Researcher: The target is a putative quinol monooxygenase from Streptosporangiales, and the site spans helices, strands and a loop.

Its sequence is: MLIVIGTGRPLPERREEFLRAAQAMAEATRGDAGCLSYGFLGSIDDDTVVSLEVWTDRAALDAHLEHPHTRDFLSHAARLTDGTSDLAVYDAHRTDHPAQSADAG

The starting nanobody, our first incumbent, is: QVQLQESGGGLVQAGGSLRLSCAVSGSKHPILEMGWYRQAPGKQREFVASINIIGGIKYRDSVKGRFTISRDNAKNTVYLQMNSLKPEDTAVYYCNANDLETLGLGPEYGYWGQGTQVTVSS

Modeller: All structures and binding outcomes here are computed, not measured. Numbering runs sequentially along each chain, without an antibody scheme.

Researcher: In the binder's CDR2, Ile53 rests against target Leu74, and Gly56 grazes target Gly83 and Ser85. Does the Ile53→Val/Gly56→Arg candidate lose affinity?

Modeller: Yes, predicted affinity falls sharply, and no reliable pose emerges. Arginine may not fit where glycine does, but either edit could be responsible.

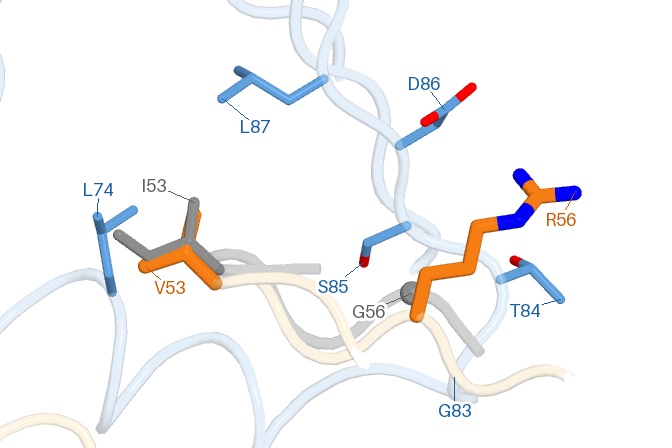
Ile53→Val/Gly56→Arg near target Leu74, Gly83 and Ser85, with old side chains gray, new ones orange and target residues blue. Throughout, dashed lines are the polar contacts of just the one model drawn; the description keeps to bonds found in a majority of the models.

Researcher: Binder Asn52 hydrogen-bonds to target Ser85's backbone, while Ile54 lies along target Ser85, Asp86 and Leu87. Does Asn52→His/Ile54→Leu make a weaker binder?

Modeller: Yes, a much weaker one is predicted, with no dependable placement. The altered shapes may fit this stretch poorly.

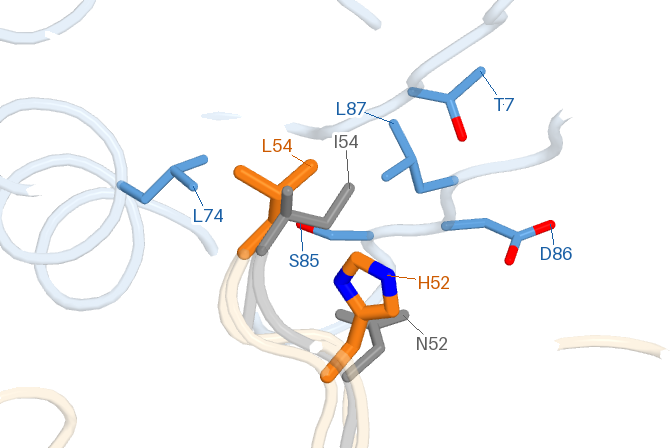
Asn52→His/Ile54→Leu beside target Ser85, Asp86 and Leu87.

Researcher: Does Lys28→Arg/Ile54→Pro weaken or strengthen association? It replaces that same isoleucine and a CDR1 lysine with no lasting contact.

Modeller: Neither, by prediction. Arg28 stays free, and Pro54 keeps isoleucine's partners, suggesting its compact ring can substitute. Binder His29 also settles against target Asp62, and Asn52 hydrogen-bonds to target Asp86. The incumbent stays.

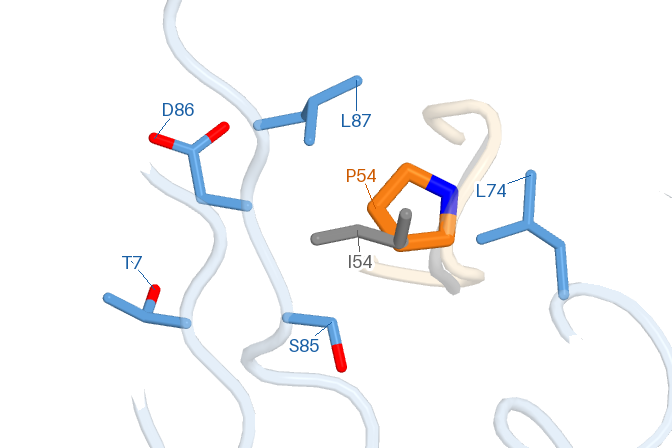
Ile54→Pro beside target Ser85, Asp86 and Leu87.

Researcher: Binder His29 hydrogen-bonds to target Asp62. In CDR3, Leu100 contacts target Arg58, Leu61 and Val89, its backbone hydrogen-bonding to that arginine. How does His29→Gly/Leu100→Asp look?

Modeller: Very poor; predicted binding deteriorates greatly, leaving no trustworthy pose. A carboxylate may be costly beside hydrophobic residues, and glycine may loosen CDR1.

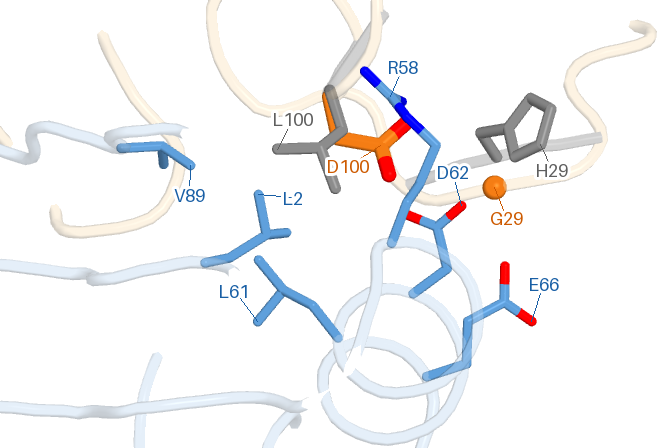
His29→Gly/Leu100→Asp laid onto the incumbent's pose, near target Arg58, Leu61 and Asp62.

Researcher: Binder Pro30 sits against the target helix at Asp62, Leu65 and Glu66, and Ile53 meets target Leu74. Does Pro30→His/Ile53→Phe lose affinity?

Modeller: Yes, a large loss is predicted, and the placement is uncertain. Either larger ring might crowd its helical partner.

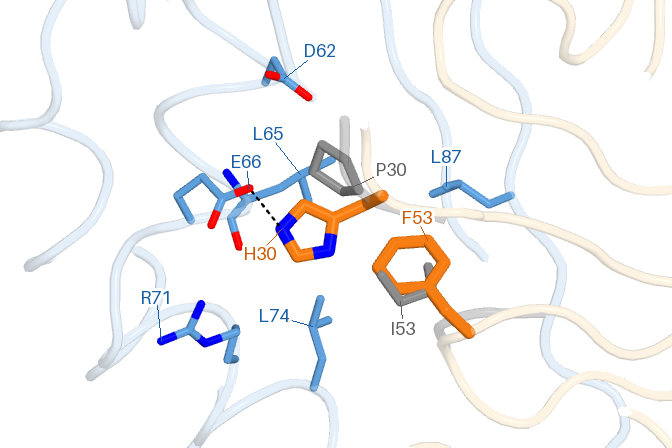
Pro30→His/Ile53→Phe near target Asp62, Leu65, Glu66 and Leu74.

Researcher: Does Ile53→Val/Gly55→Ser make a weaker binder? Ile53 touches target Leu74, while Gly55 skims target Ala78, Gly83 and Ser85.

Modeller: Not weaker, just about equivalent in prediction, so the incumbent stays. Val53 only brushes target Leu74 and Leu87, Ser55 meets target Ala78, and binder Ile54 gains a backbone hydrogen bond to target Ser85. Gains may offset losses. Valine's tolerance here casts suspicion on Arg56 in the first candidate.

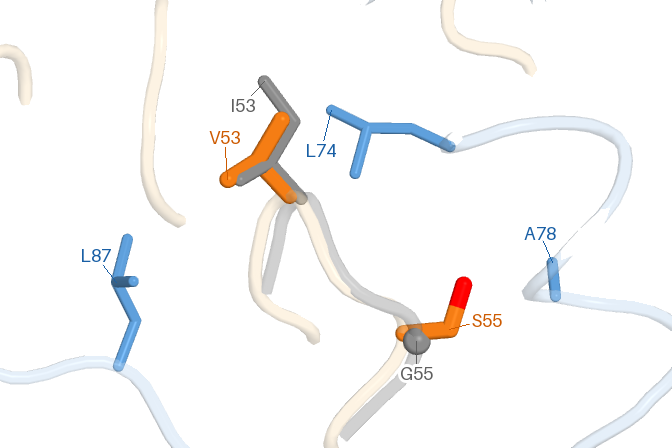
Ile53→Val/Gly55→Ser near target Leu74, Ala78 and Leu87.

Researcher: Binder Ile54 covers target Ser85 through Leu87, and Ile57 shares a backbone-to-backbone hydrogen bond with target Gly83. Does Ile54→Phe/Ile57→Thr weaken or strengthen association?

Modeller: It greatly weakens the modelled association. Without a credible pose, contacts cannot explain why.

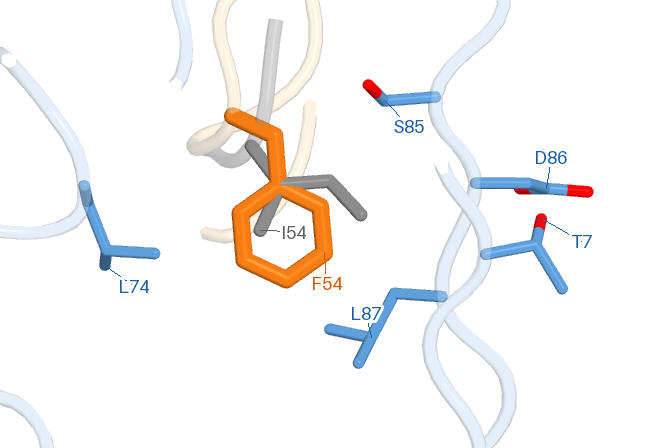
Ile54→Phe near target Leu74, Asp86 and Leu87.

Researcher: How does Gly56→Asn/Leu100→His look? The glycine lightly touches target Gly83 and Ser85; the leucine meets target Arg58, Leu61 and Val89.

Modeller: Poor; computed binding drops steeply, with no settled arrangement. CDR2 may need glycine's backbone freedom, or histidine's rigid polar ring may suit leucine's spot badly.

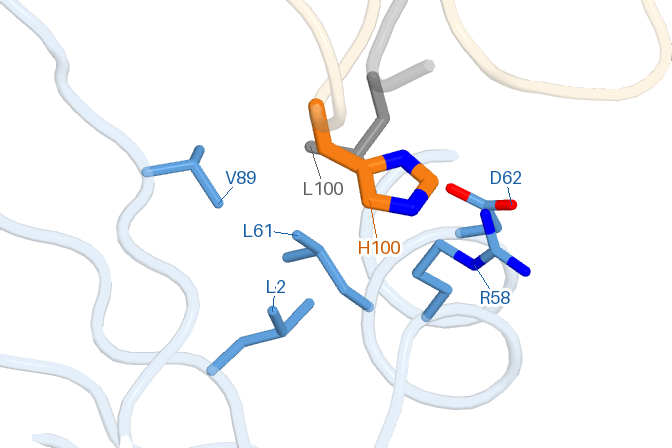
Leu100→His near target Arg58, Leu61 and Val89.

Researcher: Does Gly56→Ala/Glu101→Tyr lose affinity? It changes that same glycine and a CDR3 glutamate that just reaches target Arg58.

Modeller: Yes, much of the predicted affinity goes, along with any reliable pose. Even a methyl group may be unwelcome at binder position 56, though tyrosine could also be at fault.

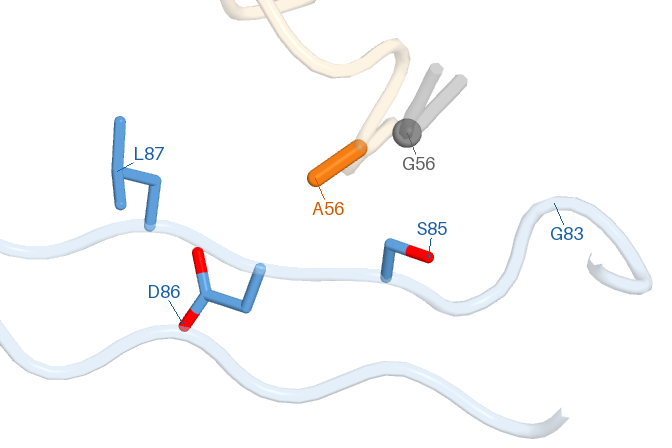
Gly56→Ala near target Gly83 and Ser85.

Researcher: Binder Asn52 bonds to target Ser85's backbone, and Leu100 leans on target Arg58, Leu61 and Val89. Does Asn52→Ser/Leu100→Asn make a weaker binder?

Modeller: No, a roughly equal one is expected. Ser52 has no stable contact. Asn100 loses target Val89 but keeps the other contacts and adds hydrogen bonds to target Arg58 and Asp62. Binder His29 presses on target Asp62, and binder Lys58 forms a salt bridge with target Asp86. These gains plausibly balance the losses. Neither edit is kept.

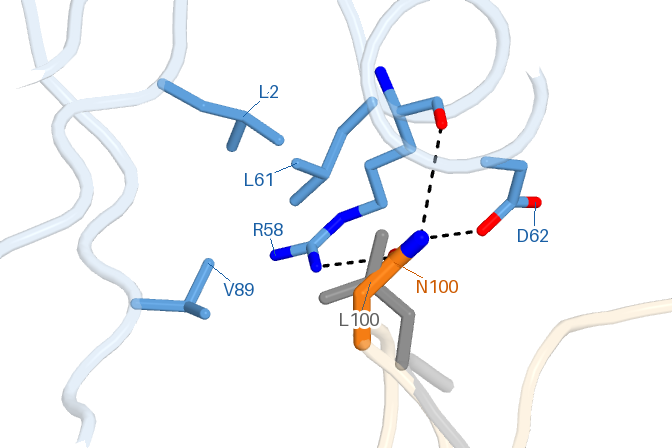
Leu100→Asn near target Arg58, Leu61 and Asp62.

Researcher: Does Ile54→Phe/Ile57→Pro weaken or strengthen association? These isoleucines contact target Ser85 through Leu87 and target Gly83, respectively.

Modeller: It weakens predicted association severely, with no convincing pose. Proline lacks an amide hydrogen and may disrupt the backbone pairing, but phenylalanine also fares badly alongside threonine.

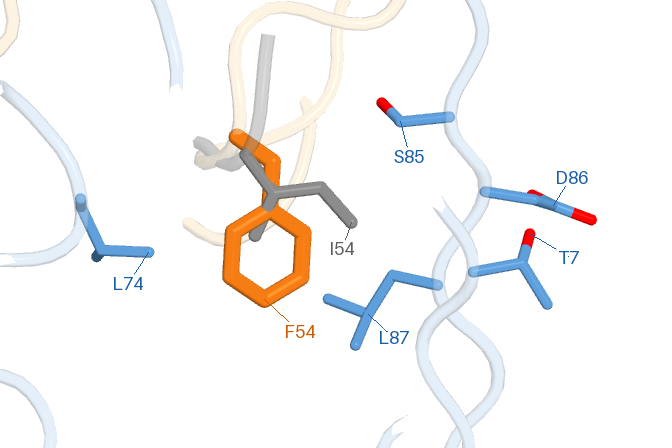
Ile54→Phe beside target Ser85, Asp86 and Leu87.

Researcher: How does Ile54→Tyr/Ile57→Thr look, starting from those same contacts?

Modeller: Promising: predicted binding improves, and this becomes the incumbent. Tyr54 lies against target Leu74, Asp86 and Leu87 and hydrogen-bonds to target Glu53, while Thr57 keeps the backbone bond. Binder Asn52 and Ile53 gain contact with target Leu87, and Asn52 hydrogen-bonds to target Asp86. Only tyrosine's hydroxyl separates this candidate from Ile54→Phe/Ile57→Thr, so that group matters, perhaps by giving the ring a polar anchor.

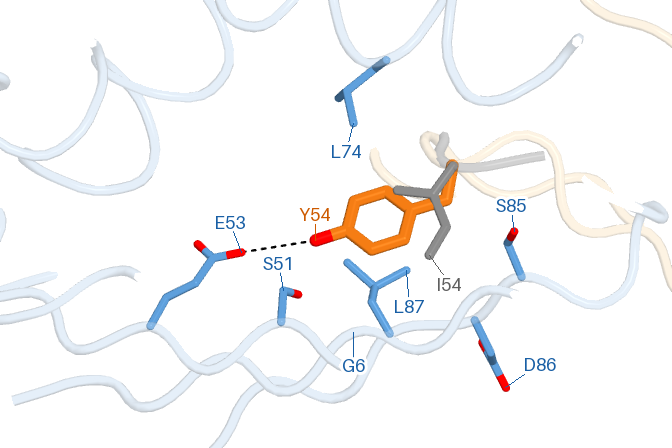
Ile54→Tyr near target Glu53, Leu74, Asp86 and Leu87.

Researcher: Binder His29 hydrogen-bonds to target Asp62, whereas Leu105 in CDR3 has no consistent partner. Does His29→Pro/Leu105→Arg lose affinity?

Modeller: No, it gains predicted affinity, and both edits carry forward. Pro29 only grazes target Asp62 and Arg105 remains unengaged, but binder Leu32 now meets target Leu65. Proline may favorably stiffen CDR1, although the edits' effects cannot be separated.

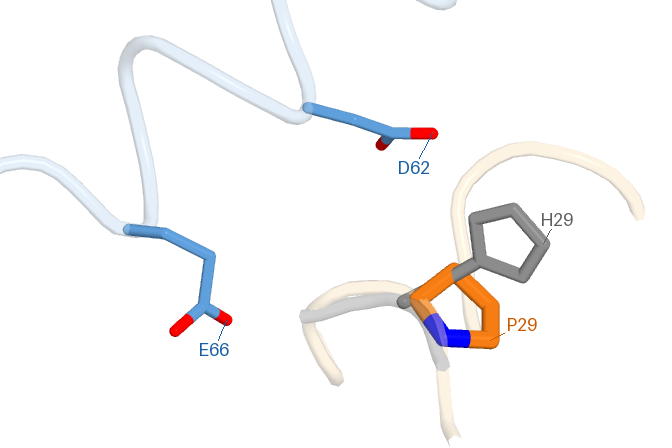
His29→Pro near target Asp62 and Glu66.

Researcher: Binder Leu100 still rests on target Arg58, Leu61 and Val89; Glu108, also in CDR3, touches nothing steadily. Does Leu100→Val/Glu108→Asp make a weaker binder?

Modeller: Not weaker; it is predicted to be stronger, in fact, and becomes the incumbent. Val100 keeps target Arg58 and Leu61 but loses Val89, Asp108 stays free, and binder Asn52 loses its bond to target Asp86. These contacts do not explain the gain.

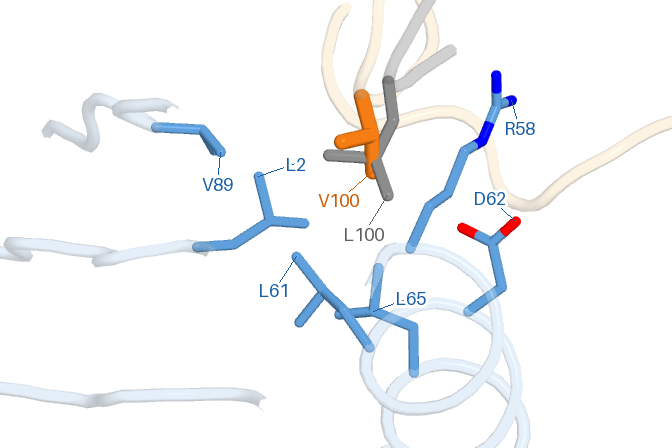
Leu100→Val near target Arg58, Leu61 and Val89.

Researcher: Binder Asn52 bonds to target Ser85 and touches target Leu87, while Gly56 skims target Gly83 and Ser85. Does Asn52→Lys/Gly56→Gln weaken or strengthen association?

Modeller: It weakens computed association greatly, and the binder sits differently. Lys52 brushes target Glu66, and Gln56 lies against target Asp62. The longer side chains may not fit CDR2's former location.

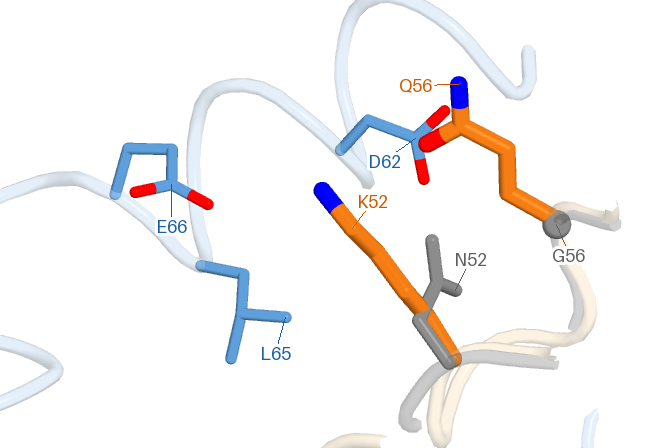
Asn52→Lys/Gly56→Gln near target Asp62, Leu65 and Glu66, with the old binder laid onto the new pose.

Researcher: Binder Tyr54 now covers target Leu74 and Ser85 through Leu87, and Glu101 lies against target Arg58 in a salt bridge. How does Tyr54→Glu/Glu101→Pro look?

Modeller: Poor; predicted binding deteriorates sharply, with no dependable pose. Likely costs include losing the ring and the salt bridge, and placing negative charge near target Glu53 and Asp86.

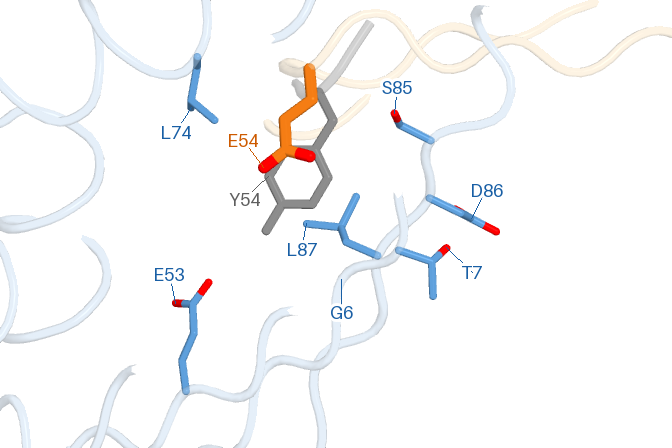
Tyr54→Glu laid onto the incumbent's pose, near target Glu53, Leu74 and Asp86.

Researcher: Binder Pro30 contacts target Asp62, Leu65 and Glu66, and Thr57 pairs with target Gly83's backbone. Does Pro30→Val/Thr57→Asp lose affinity?

Modeller: Yes, predicted affinity falls a long way, although both replacements retain those contacts. Binder Asn52 regains its bond to target Asp86, but Leu32 loses target Leu65 and Tyr54 loses target Ser85. Valine may loosen CDR1, or aspartate may be repelled by target Asp86. The incumbent stays.

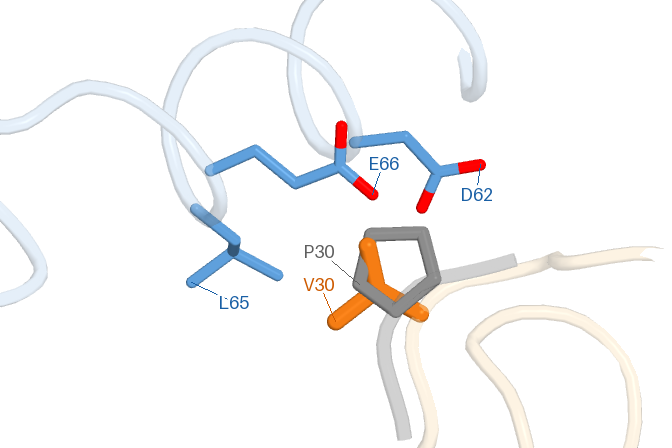
Pro30→Val near target Asp62, Leu65 and Glu66.

Researcher: Which design is best overall?

Modeller: The one carrying His29→Pro/Ile54→Tyr/Ile57→Thr/Leu100→Val/Leu105→Arg/Glu108→Asp. It is predicted to bind far better than the start, with a confidently modelled interface.

Its sequence is: QVQLQESGGGLVQAGGSLRLSCAVSGSKPPILEMGWYRQAPGKQREFVASINIYGGTKYRDSVKGRFTISRDNAKNTVYLQMNSLKPEDTAVYYCNANDVETLGRGPDYGYWGQGTQVTVSS

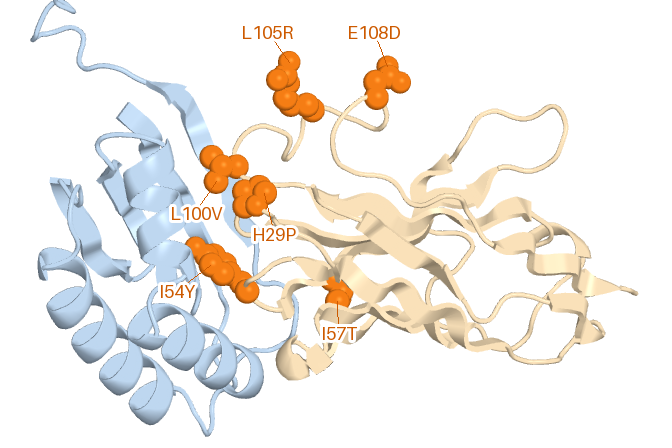
The final complex, with the target pale blue, the binder pale orange and side chains that differ from the start as orange spheres.

Researcher: What does this target want from a binder?

Modeller: In CDR1, the predictions favor nonpolar Pro30 and Leu32 against the helix around target Leu65. In CDR3, they favor compact Val100 against target Arg58 and Leu61, with acidic Glu101 pairing with that arginine.

In CDR2, they favor hydrophobic Ile53 on target Leu74 and Tyr54 across target Leu74 and Ser85 through Leu87. Tyrosine is preferred to phenylalanine, although its bond to target Glu53 is absent from the final model. Around it, binder Asn52 hydrogen-bonds to target Ser85, Thr57 pairs backbones with target Gly83, and binder Lys58 offers positive charge to target Asp86.

The predictions argue against replacing binder Gly56 or Pro30, enlarging positions 52 or 53, or putting acids at 54, 57 or 100. Each warning comes from paired edits, so blame on any single residue remains an inference.